Scientist: The target is a bacterial valyl-tRNA synthetase, possibly just one domain of it.

Its sequence is: MSFQTYLDNIEDKTGLTPREFIALAKERGFDDSSTKAGTIIEWLKQDYGLGRGHAMALVHVIKKGPKIDAKHVGTSGSHRDESDTLWLDGKNNRPETS

The starting minibinder, 80 residues long, is: QSLAERAKALRARATGGVLGNVFDFFDFVDDLYQRQKKAGNKRYAAFFRGILDKYSENHFKILKEIDLDAFFLVVAESEQ

Where do they meet?

Colleague: The site includes the target's hydrophobic F3, Y6, M56 and A57, along with G53 and the more polar K36, R52, H60, H72 and H79. Every structure and binding effect here is computed, not measured.

Scientist: The first design has E to D at position 57 and F to H at position 60. Binder E57 contacts target K36, A37 and K63, while binder F60 rests on target H72. Is recognition compromised?

Colleague: No, predicted recognition improves, and this becomes the parent, the design to build on. D57 keeps target K36 and a hydrogen bond to the A37 backbone, but loses the K63 salt bridge. Binder H60 still meets target H72, and binder F23 and D24 gain hydrogen bonds to target Y6 and M1, respectively. The binder may sit better, though neither substitution can be credited alone.

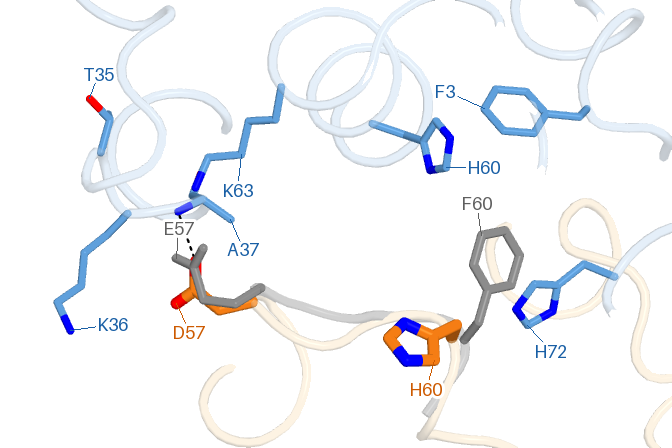
E to D at position 57 and F to H at position 60, with old side chains gray, new ones orange, and target residues, including K36, A37 and H72, blue. Dashes in these pictures mark polar contacts in a single prediction; only those that persist from model to model count as bonds in the text.

Scientist: Take F to M at position 23 and L to Q at position 52. Binder F23 nestles among target F3, Y6, G53, M56 and A57, and binder L52 leans on target R52. Is this preferred over the parent?

Colleague: No, the parent is predicted to bind better. Q52 keeps its partner, but M23 loses target F3 and the hydrogen bond to Y6. A flexible chain probably fills this patch less well than a ring.

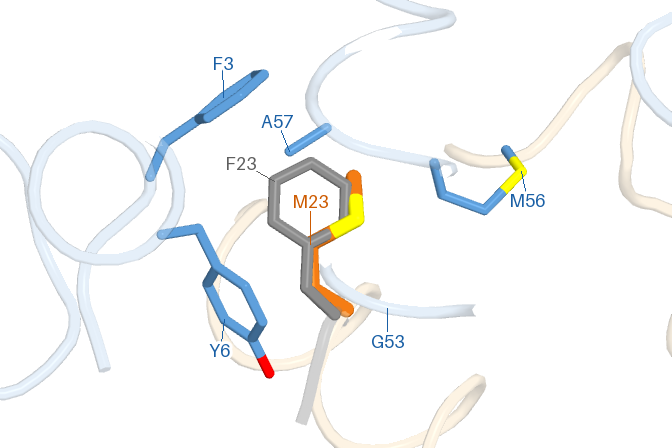
F to M at position 23, among target F3, Y6, G53, M56 and A57.

Scientist: Now F to V at position 23, in that patch, with D to N at position 53 and K to R at position 64. Binder D53 has no stable partner, and K64 grazes target H72. Beneficial, detrimental or neutral?

Colleague: Strongly detrimental in the prediction, with no reliable placement of the binder. Valine may be too short to span the patch, though the other substitutions could contribute.

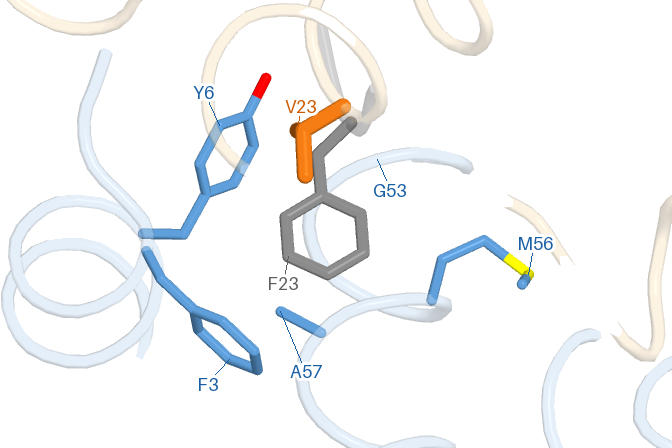
F to V at position 23, overlaid on the parent's pose beside target F3, Y6 and M56.

Scientist: Binder S56 hydrogen-bonds to target R52. With S to A at position 56, is binding up, down or flat?

Colleague: About flat, as modelled, so the parent stays. A56 only brushes target A37, R52 and M56. Binder L52 gains a backbone hydrogen bond to target R52, which may offset the lost hydroxyl.

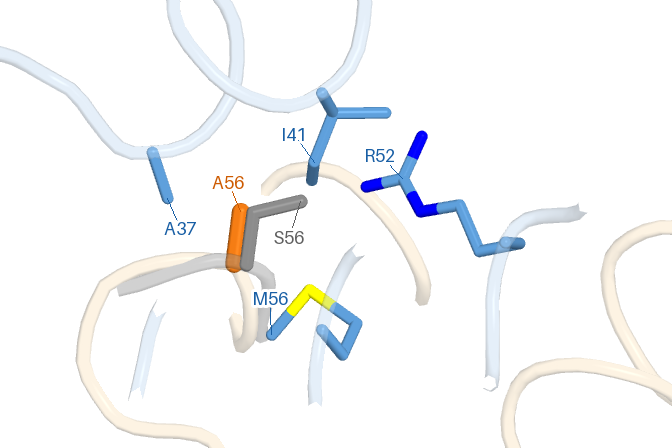
S to A at position 56, near target A37, I41, R52 and M56.

Scientist: Binder L63, in helix 4, makes no lasting target contact. Does L to A at position 63 tighten or loosen binding?

Colleague: It loosens it, going by the prediction. A63 has no partner either, and binder D57 even gains a salt bridge to target K63, so the contacts don't explain the loss.

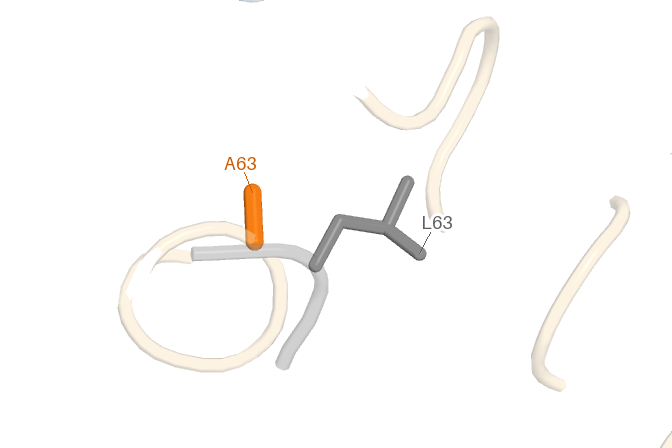
L to A at position 63, with the parent overlaid on the new pose.

Scientist: Binder V18, in a loop, skims target H72. Is V to N at position 18, with F to H at position 23 in the hydrophobic patch, tolerated without loss of affinity?

Colleague: No, predicted affinity falls sharply, and no convincing complex emerges. Histidine keeps a ring but is smaller and more polar, plausibly a poor match here. Its effect can't be separated from that of N18.

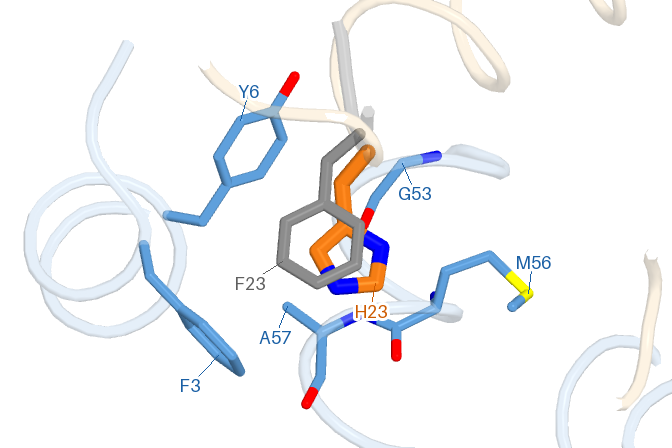
F to H at position 23, overlaid on the parent's pose beside target F3, Y6 and M56.

Scientist: Consider V to A at position 18, in that same loop, with F to Y at position 47 and L to R at position 73, both without steady target partners. Do they compromise recognition?

Colleague: No, modelled recognition improves, and all three enter the parent. A18 lightly touches target H72, V73, G74, H79 and R80, and binder R13 gains a hydrogen bond to target H79. A smaller side chain may let the loop settle, but binder Y47 and R73, still off the interface, could help indirectly.

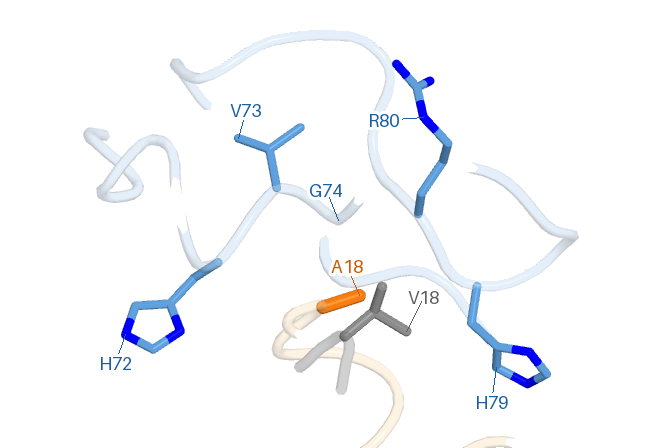
V to A at position 18, near target H72, G74, H79 and R80.

Scientist: Next, F to S at position 23, D to N at position 27 and D to M at position 57. Binder F23 fills the patch, D27 hydrogen-bonds to target Y6 and G53, and D57 holds target K36 and A37. Would this beat the parent?

Colleague: No, the parent is expected to bind far better. The variant has no dependable pose. Losing the large hydrophobic ring to serine is a likely cause, though not an isolated one.

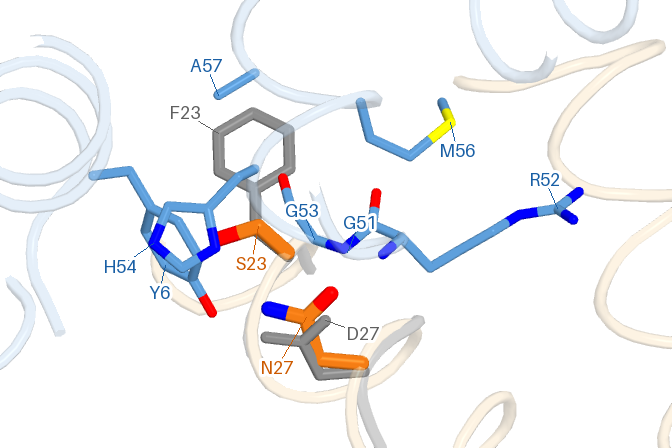
F to S at position 23 and D to N at position 27, overlaid on the parent's pose near target Y6, G53 and M56.

Scientist: What about D to G at position 27 alone, where the helix 2 aspartate bonds to target Y6 and the G53 backbone? Beneficial, detrimental or neutral?

Colleague: Beneficial, by the prediction, and it is carried forward. G27 gives up both hydrogen bonds and just grazes target G53. Perhaps stripping water from a carboxylate so near the target costs more than those bonds repay.

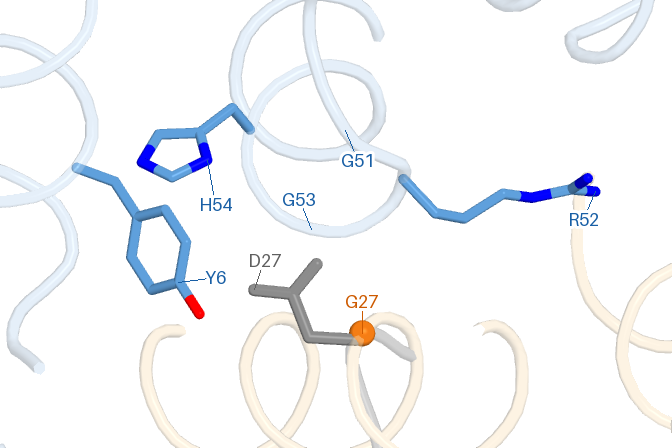
D to G at position 27, near target Y6, R52 and G53.

Scientist: Take R to K at position 49, S to A at position 56 and K to L at position 61. Binder R49 sits near the like-charged target R52, S56 bonds to that arginine, and K61 has no regular partner. Up, down or flat?

Colleague: Predicted binding is roughly flat, so none is kept. K49 and L61 make no stable contact, A56 touches only lightly, and binder L52 again gains a backbone bond to target R52. Either the repulsion matters little or the effects cancel.

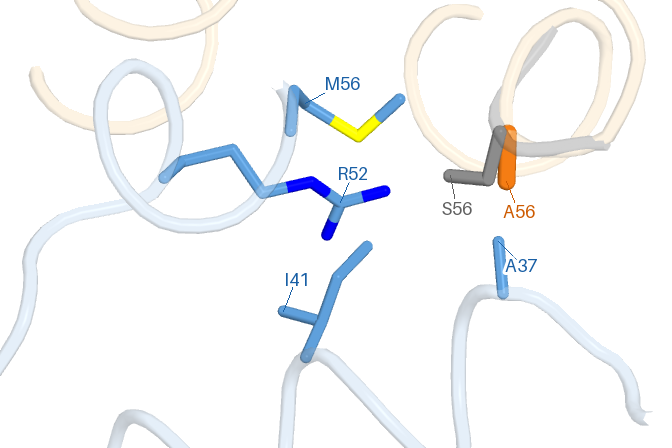
S to A at position 56, beside target A37, I41, R52 and M56.

Scientist: In helix 2, consider L to V at position 19, F to Y at position 23 and D to P at position 24. Binder L19 lies against target F3 and H72, F23 occupies the patch, and D24 hydrogen-bonds to target M1, Y6 and H79. Tighter or looser?

Colleague: Much looser, as computed, with no trustworthy pose. Valine shortens the reach, tyrosine brings a hydroxyl to a hydrophobic patch, and proline removes a carboxylate and can distort a helix. Any could be responsible.

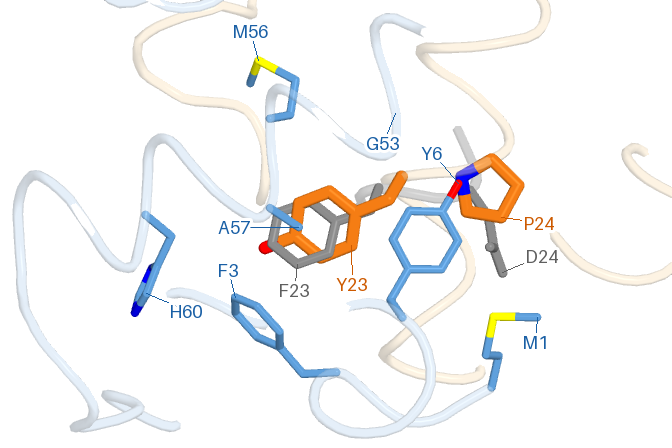
F to Y at position 23 and D to P at position 24, near target M1, F3, Y6 and M56.

Scientist: Binder I66 lies in a loop without a steady target contact. Is I to L at position 66 tolerated?

Colleague: No, much of the predicted affinity is lost. L66 has no partner either, yet the binder shifts. Its G17 loses a backbone hydrogen bond to target H72, and its L19 leaves target F3 and H72. Isoleucine's shape may support the fold that positions them.

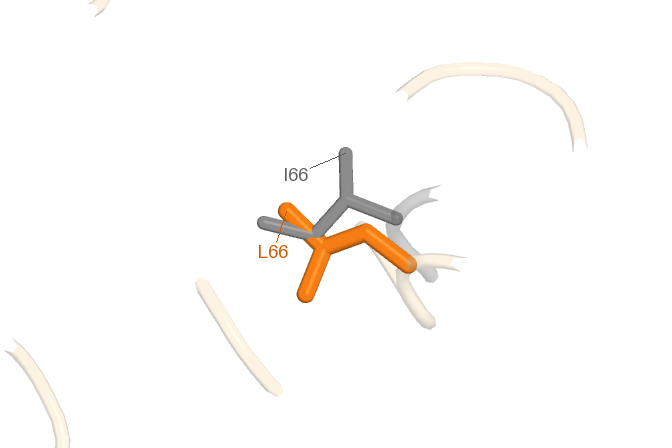
I to L at position 66, with no target residue close enough to draw.

Scientist: Now G to L at position 17, F to W at position 26 and N to E at position 58. Binder G17 bonds to target H72, F26 rests on target M56, and N58 has no firm partner. Is recognition compromised?

Colleague: Yes, severely in the prediction, and the binder can't be placed with confidence. Added bulk at 17 or 26 might crowd the interface, or the loop may need glycine's flexibility.

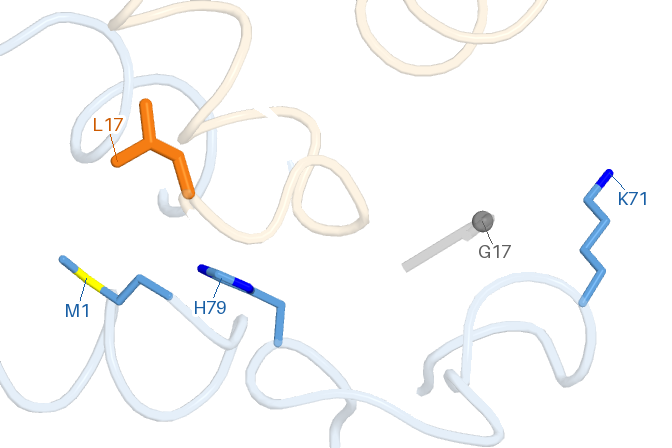
G to L at position 17, overlaid on the parent's pose near target M1, K71 and H79.

Scientist: Binder N21, in helix 2, brushes target H79, while N58 is that unpartnered loop residue. Would N to P at position 21 with N to P at position 58 be preferred?

Colleague: No, the parent's computed binding is far better, and the variant finds no clear pose. Proline restricts the backbone and lacks an amide hydrogen, so it may disturb the helix, the loop or both.

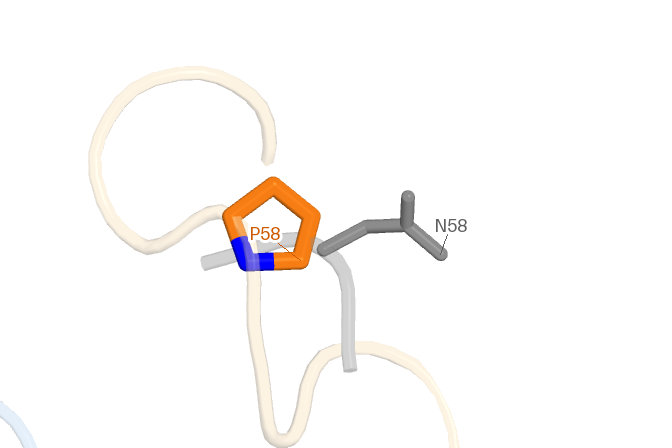
N to P at position 58, overlaid on the parent's pose.

Scientist: Binder G20 lightly touches target M1, S2, F3 and Y6. Is G to Y at position 20 beneficial, detrimental or neutral?

Colleague: Highly detrimental, as modelled. Y20 reaches target H72, H79 and R80 and bonds to the H79 and D81 backbones, but the binder moves, and its G17 and L19 lose their hold on the target. The ring apparently has no room in the original arrangement, and the new contacts don't compensate.

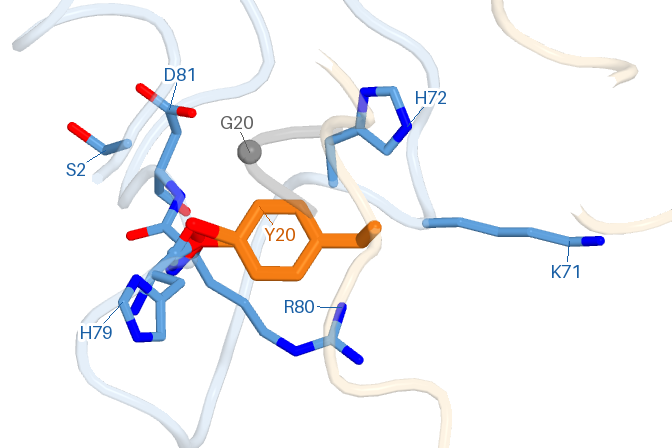
G to Y at position 20, with the parent overlaid on the new pose near target H72, H79, R80 and D81.

Scientist: Binder G50 and F72, in helices 3 and 5, have no lasting target contacts. With G to R at position 50 and F to E at position 72, is binding up, down or flat?

Colleague: Down, in the prediction. Neither new residue engages the target. Binder A18 and L19 gain contacts around target H79 and D81, while binder D24 loses its bond to H79. The cause may be indirect, such as poorer packing within the binder.

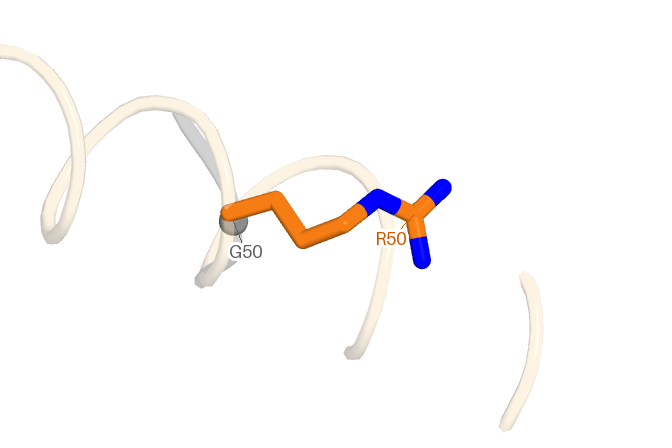
G to R at position 50, with no target residue close enough to draw.

Scientist: Binder L19 meets target F3 and H72, and binder F26 meets target M56. Do L to A at position 19 and F to Y at position 26 tighten or loosen binding?

Colleague: They loosen predicted binding greatly, leaving no credible pose. Alanine probably can't bridge leucine's partners, and the added hydroxyl may be unwelcome beside methionine.

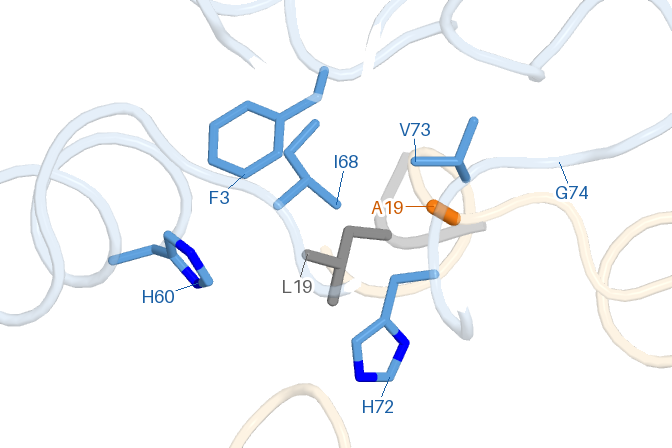
L to A at position 19, overlaid on the parent's pose near target F3, I68 and H72.

Scientist: Which design is best overall?

Colleague: The one carrying A18, G27, Y47, D57, H60 and R73. It is predicted to bind far better than the start, with a confidently modelled interface.

Its sequence is: QSLAERAKALRARATGGALGNVFDFFGFVDDLYQRQKKAGNKRYAAYFRGILDKYSDNHHKILKEIDLDAFFRVVAESEQ

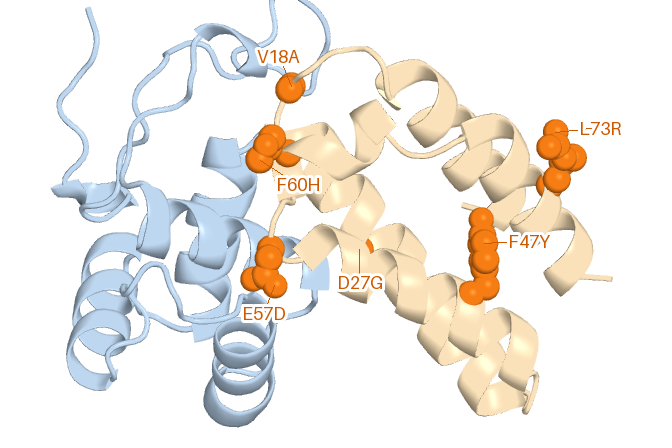
The final complex, with the target pale blue, the binder pale orange and side chains that differ from the start as orange spheres.

Scientist: So what does this target want from a binder?

Colleague: The predictions favor a hydrophobic face on helix 2: F23 against target F3, Y6, G53, M56 and A57, L19 against target F3 and H72, and F26 against target M56. Every design replacing one of these fares worse, although each also carries other substitutions.

Around that face, the best model has polar side chains making hydrogen bonds: R13 to target H79, D24 to target M1, Y6 and H79, D57 to target A37, and H59 to target H60. The hydroxyl of binder S56 seems dispensable. The predictions also favor glycine at binder positions 20 and 27 and, less certainly, small residues at 17 and 18.

They argue against bulk at binder position 20, against the combinations with proline at 21, 24 or 58, and against assuming that residues off the interface are free to change. Binder L63 and I66 make no steady target contact, yet the single substitution at each weakens predicted binding.